# Tuning a minibinder against a plant glutaredoxin domain

The target, a glutaredoxin domain-containing protein from a flowering plant: MKEKVRMELETTYEKMRRLASENPVVVFTIKDCCMGHVVKCLLFSLGVAPTIIELDDKESGTEMHAVLHDLAATGDAHHHHEPAVFVGGEFLGGVQTLMSSHINGSLVPLLKDAGALWL

The starting binder, 93 residues long: SNSSSDESLYKNGEFSKKQLKLLLKLLKSWKGKKFDENFKELIKAIKEFIKEYKKVVKKHKKKGDKDAEEILELIDEIEEVLDEIEEKIDKQQ

Predicted complex (target, then binder):
Amino acid sequence: MKEKVRMELETTYEKMRRLASENPVVVFTIKDCCMGHVVKCLLFSLGVAPTIIELDDKESGTEMHAVLHDLAATGDAHHHHEPAVFVGGEFLGGVQTLMSSHINGSLVPLLKDAGALWL
Amino acid sequence: SNSSSDESLYKNGEFSKKQLKLLLKLLKSWKGKKFDENFKELIKAIKEFIKEYKKVVKKHKKKGDKDAEEILELIDEIEEVLDEIEEKIDKQQ
């Protein structure tokens, strides 16, 4: 089996998981949307510089939005343009989940386990 | 040849209304919570972003965007809640 054939069969989901696994914190968002800005501000306030992947590319953006919609099991599932946060390669959620995790004290340990925080 | 920042920041009225309603709901949920030292910086950063966003929405209102007035009302509510949160943080000192 050649790698070229395997890459041609890679789903959008598998591509996104690979991108999300390449950095401790990865955020998929629309360029310059207000909720994306809130996510960036929260993470920066904790000392975390996330990797930002902007979905405004028409071809990949549409497919990636569809994948994110399928991942959002509850809460904000009816919104296609909300930012999606991955920590340690695992889908955490959108803005509401990120903030709830911060407020309940689970976010900082999760960031440390992913290597996004050193202390 | 539109400005890319105007188009990117304000894509359409329905999207902007939904995003601002989510932000307002989030901020209201914070009013009863304990704060940490990073919270004040977050509030300041959100306030600065909202001020910039307001300028963009006002430009779209001038161009006749029918959703802009309702969006400006949401922004006013967001600014009010942000001020209330900031005031509460200051009282805890």

The site was largely helical, with a hydrophobic surface formed by target Cys34, Met35, Val38, Cys41, Leu42, Val95, Met99 and Ile103. Target loops added Asp32, His79 and His81. The binder engaged it through two helices and adjoining loops.

All structures and outcomes came from computer prediction, not measurement. Each mutant was built on, and compared with, the best design so far, called the current lead.

## 1. L23N + A45V

Binder Leu23, in the first helix, rested on target Met35, and Ala45, in the second, on target Cys41. The pair appeared to lower predicted affinity and was dropped. No reliable pose emerged, but polar asparagine may have suited Met35 poorly.

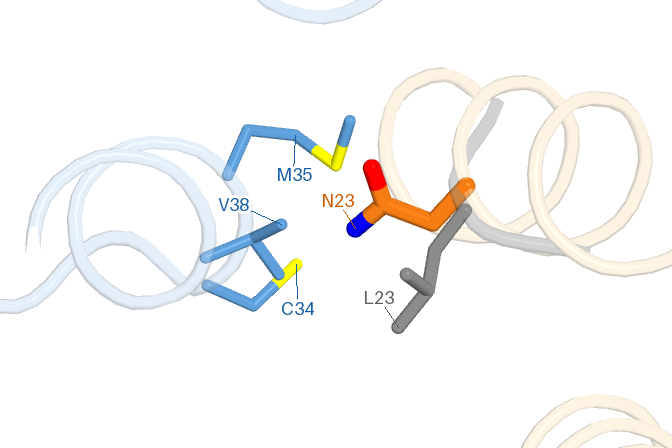
L23N overlaid on the earlier pose, with the old side chain gray, the new one orange, and target Cys34, Met35 and Val38 blue. These views use one predicted model apiece and draw its polar contacts as dashes; a bond that most other predictions lack is treated as absent in the text.

## 2. F15R + L23F + K34P

In the binder's first helix, Phe15 touched target Cys33 and His81, and Leu23 touched Met35; loop residue Lys34 had no stable partner. Together the mutations strongly favored predicted binding, and the mutant became the current lead.

In a shifted pose, Arg15 formed a salt bridge with target Asp32 and lay against Ile30 and His81, while Phe23 spanned Met35 and Val38. Pro34 made no lasting contact, but binder Lys11 and Asn12 gained backbone hydrogen bonds to Asp32. Charge pairing and broader hydrophobic coverage may both have contributed.

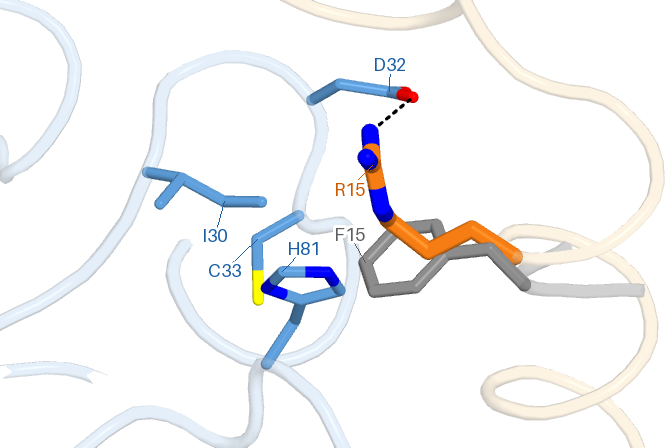
F15R with target Ile30, Asp32, Cys33 and His81.

## 3. L9M + Q19E + F23Y

Binder loop residue Leu9 touched target His37. Gln19 lay across target Cys33, Cys34 and Met35, hydrogen-bonding to the Cys34 backbone, and Phe23 covered Met35 and Val38. Predicted binding went down sharply, and no dependable pose remained. Glutamate cannot donate glutamine's hydrogen bond, and tyrosine brings a hydroxyl to a nonpolar patch; either might have hurt.

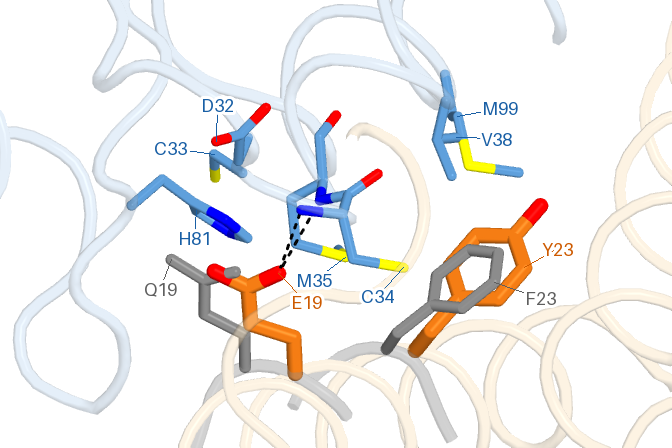
Q19E + F23Y with target Cys33, Cys34, Met35 and Val38.

## 4. E7D + I46Q

Binder loop residue Glu7 had no stable partner, and Ile46, in the second helix, grazed target Val38 and Cys41. The computed call was much weaker binding, with an uncertain pose. Such light contacts hardly explained the loss, although Ile46 may have supported the binder's own fold.

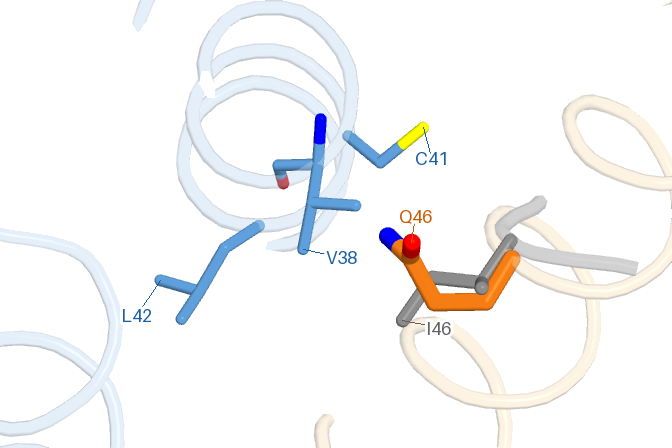
I46Q overlaid on the earlier pose, with target Val38, Cys41 and Leu42.

## 5. L22W + L42T

Binder Leu22, in the first helix, lacked a consistent contact, while binder Leu42, in the second, met target Cys41, Leu42 and Met99. The pair was a predicted upgrade to binding and was carried forward.

Trp22 reached target Met35, Val95 and Gln96. Thr42 still touched target Leu42 and hydrogen-bonded to Ser45 and His102. Binder Ile46 and Phe49 settled onto Val38, though Leu26 left Val95. The large ring plausibly filled vacant space while the hydroxyl found polar partners, but neither was tested alone.

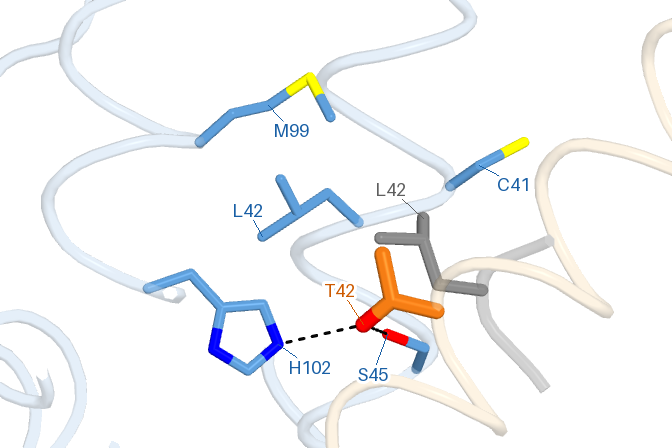
L42T with target Cys41, Leu42, Ser45, Met99 and His102.

## 6. F23K + E41K + Y53F

Binder Phe23 covered target Met35 and Val38; on the second helix, Glu41 brushed target Ser45 and Tyr53 met Cys34. The predicted verdict was strongly unfavorable. The mutant could not be placed reliably, perhaps because lysine put a charge against hydrophobic side chains.

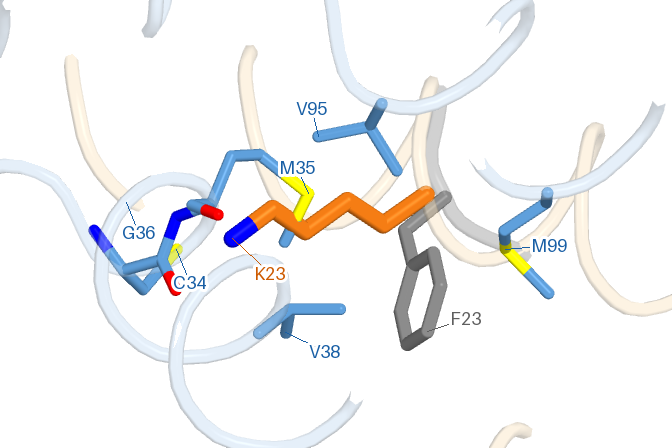
F23K overlaid on the earlier pose, with target Met35, Val38, Val95 and Met99.

## 7. K33M + E41A

Binder Lys33, in the loop between the helices, grazed target Ile103, as Glu41 did Ser45. The mutations seemed to leave predicted affinity where it was and were not kept. Met33 leaned on Ile103, and Ala41 still skimmed Ser45, suggesting that both positions were peripheral.

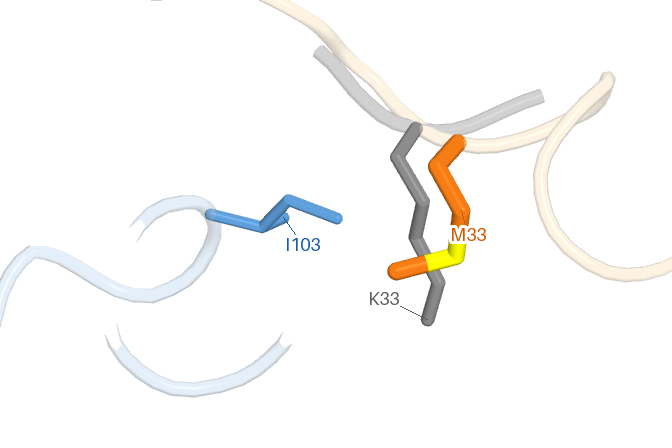
K33M with target Ile103.

## 8. S8A + Y53R

Binder loop residue Ser8 lightly touched target Lys31, Asp32 and His37, and Tyr53 rested on Cys34. Applied to the current lead, the pair heavily disfavored predicted binding. No trustworthy pose showed why, but trading an aromatic ring for a charge beside Cys34 was a possible cause.

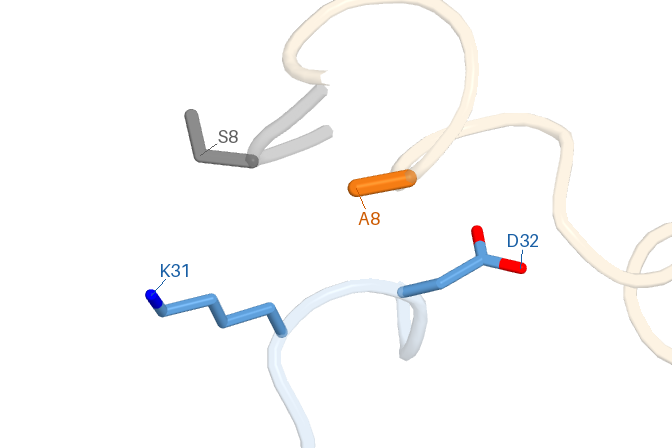
S8A overlaid on the earlier pose, with target Lys31 and Asp32.

## 9. N12E + I46L

Binder loop residue Asn12 made a backbone hydrogen bond to target Asp32, and Ile46 sat on Val38. Predicted binding stayed put, as did the current lead. Glu12 kept the bond despite bringing a like charge near Asp32, and Leu46 kept Val38. Either aliphatic side chain apparently served at position 46.

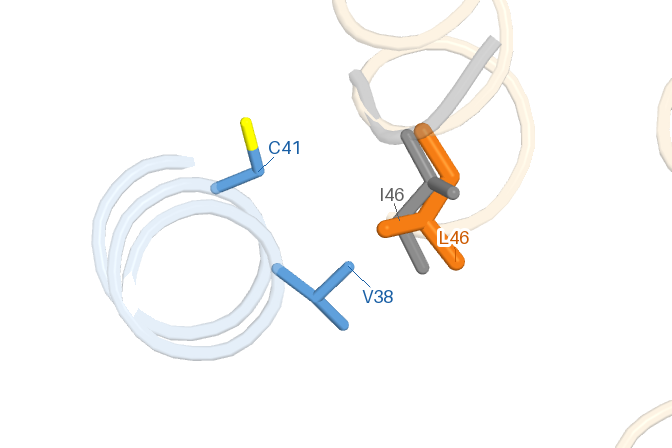
I46L with target Val38 and Cys41.

## 10. K11D + A45L

Binder Lys11 lay against target Asp32 and made a backbone hydrogen bond to it; Ala45 touched Cys41. Computed binding was greatly weakened relative to the current lead.

Leu45 reached target Cys41, Leu42 and Ser45, but binder Asp11 and Asn12 lacked the bonds to Asp32, and Phe23 moved from Val38 to Met99. Repulsion from Asp32, or wedging by the larger leucine, could have displaced the binder.

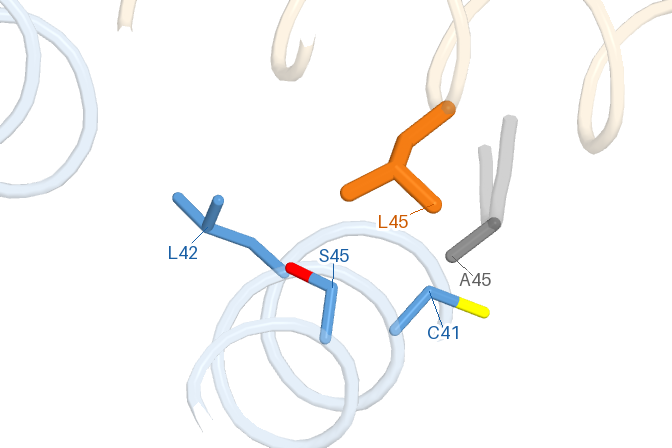
A45L with target Cys41, Leu42 and Ser45.

## 11. R15Y + L26N

Binder Arg15 touched target Ile30 and held Asp32 through a salt bridge and a hydrogen bond to its backbone. Leu26, on the same helix, met target Gln96. The pair was a large predicted downgrade. Tyr15 touched only His81, Asn26 stayed on Gln96, and binder Gln19 lost Cys33 and Cys34. The missing charge pair was a likely contributor.

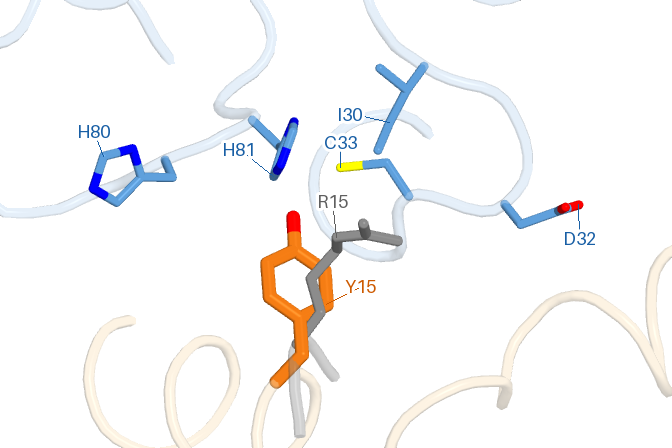
R15Y with target Ile30, Asp32, Cys33, His80 and His81.

## 12. R15Y + F49Y

Binder Arg15 paired with target Asp32, while Phe49, in the second helix, spanned target Cys34, His37, Val38 and Cys41. The modelled verdict on binding was very unfavorable. Tyr15 hydrogen-bonded to the His81 backbone but lost Asp32, and Tyr49 kept only His37 and Cys41. The recurring loss implicated the salt bridge, although R15Y was never tested alone.

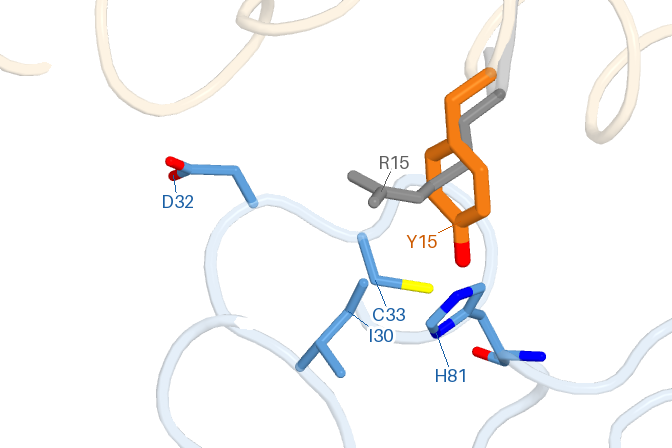
R15Y with target Ile30, Asp32, Cys33 and His81.

## 13. L26W + F39R

Binder Leu26 touched target Gln96, and Phe39, in the second helix, covered His102 and Ile103. The pair appeared to leave predicted affinity far lower. Trp26 added target Met99, but Arg39 lost His102, and binder Phe23, Phe35 and Thr42 lost target Val38, Ile103 and Leu42, respectively. Added bulk or charge may have disturbed the neighboring packing.

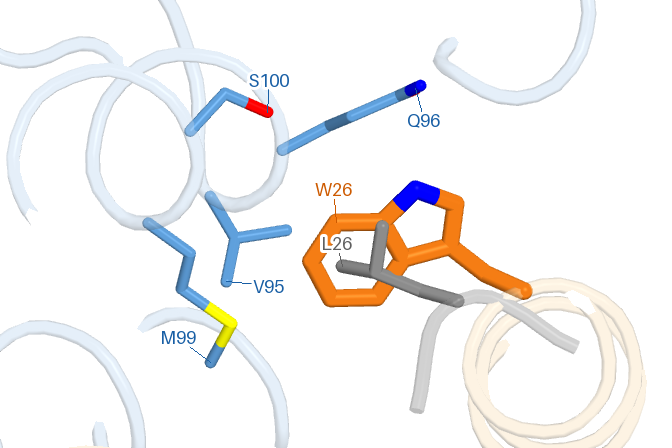
L26W with target Val95, Gln96, Met99 and Ser100.

## 14. Q19D + W30I

In the binder's first helix, Gln19 lay across target Cys33, Cys34 and Met35, bonding to the Cys34 backbone, and Trp30 touched Ser100 and Ile103. The pair favored predicted binding, and this mutant became the current lead.

Asp19 kept Cys34 and Met35 and hydrogen-bonded to target His79. Ile30 kept Ile103, and binder Leu26 regained Val95, although Lys11 and Asn12 lost their backbone bonds to Asp32. The histidine bond, or a closer fit with smaller side chains, may have outweighed that loss.

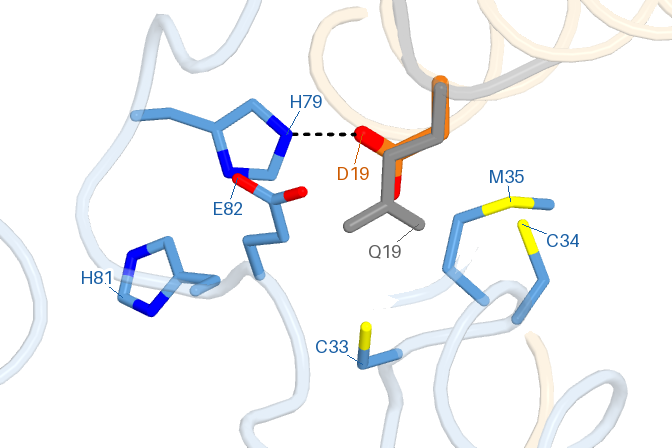
Q19D with target Cys33, Cys34, Met35 and His79.

## 15. S4A + E41R + H60Y

Binder Ser4, in a loop, and His60, in the second helix, had no stable partners; Glu41 brushed target Ser45. The computed call was essentially unchanged binding, so the current lead stood. Arg41 hydrogen-bonded to the Ser45 backbone while binder Asp19 lost its bond to His79, possibly an even trade.

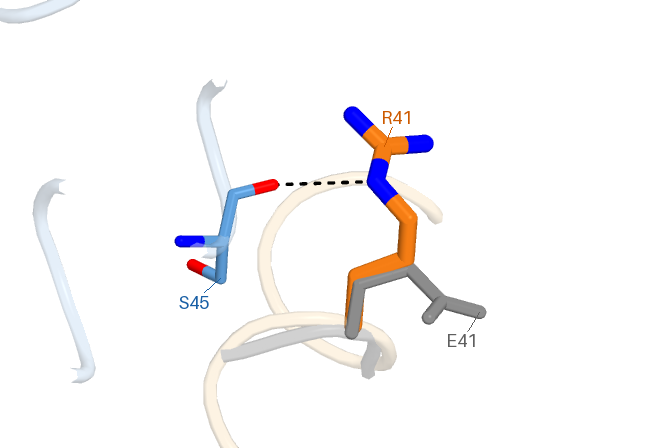
E41R with target Ser45.

## 16. S4A + F35L + E41R

Binder Ser4 lacked a consistent contact, loop residue Phe35 rested on target Ile103, and Glu41 skimmed Ser45. The set was predicted to be neutral for binding and was not kept. Leu35 retained Ile103, and Arg41 again bonded to the Ser45 backbone. That bond may have been too exposed to water to add much.

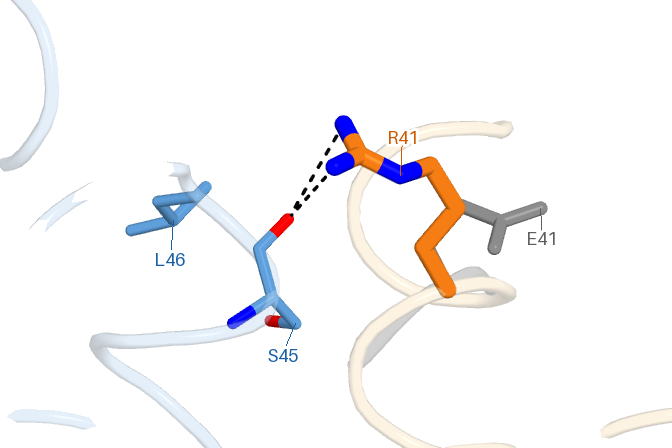
E41R with target Ser45 and Leu46.

## 17. S16N + K47L

Neither binder Ser16, in the first helix, nor Lys47, in the second, consistently touched the target. The predicted verdict was neutral, and the current lead remained. Asn16 grazed target Cys34, while Leu47 found no partner. Binder Ser8 gained a hydrogen bond to Asp32 as Asp19 lost its bond to His79, changes that may have cancelled.

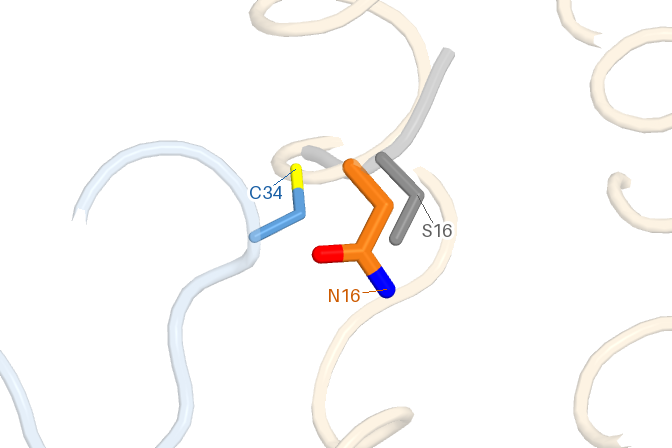
S16N with target Cys34.

## What the target wants from a binder

The best design was mutant 14, which carried F15R + Q19D + L22W + L23F + W30I + K34P + L42T. It was predicted to bind far better than the starting design, through a confidently modelled interface.

Its sequence: SNSSSDESLYKNGERSKKDLKWFLKLLKSIKGKPFDENFKETIKAIKEFIKEYKKVVKKHKKKGDKDAEEILELIDEIEEVLDEIEEKIDKQQ

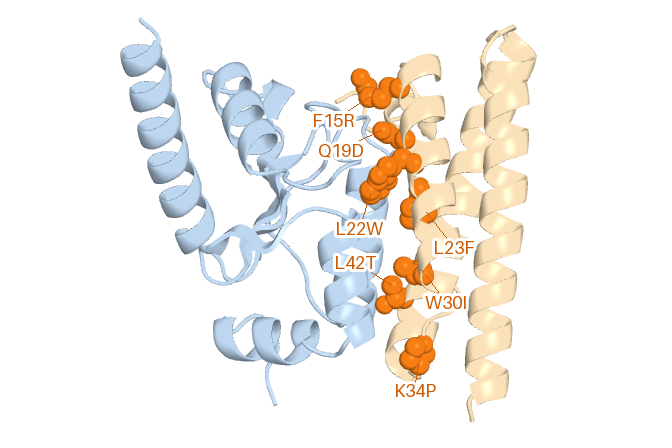
The final complex, with the target pale blue, the binder pale orange and the mutated side chains as orange spheres.

Because mutations came in groups, the preferences at single positions remained inferences. The predictions favored a hydrophobic center: aromatic binder residues at 22, 23, 49 and 53 over target Cys34, Met35, Val38 and Val95, aliphatic ones at 26 and 46, and a small alanine at 45 against Cys41. Binder Ile30 and Phe39 extended this surface to target Ile103. Around it, they favored matched polar groups: binder Arg15 for target Asp32, Asp19 near His79, and Thr42 for Ser45 and His102.

The predictions disfavored mutants that put polar or charged groups at binder positions 23, 39, 46 or 49, or arginine at 53. The same held for those that enlarged residue 26 or 45, placed an acid at 11, or gave up the Arg15 salt bridge.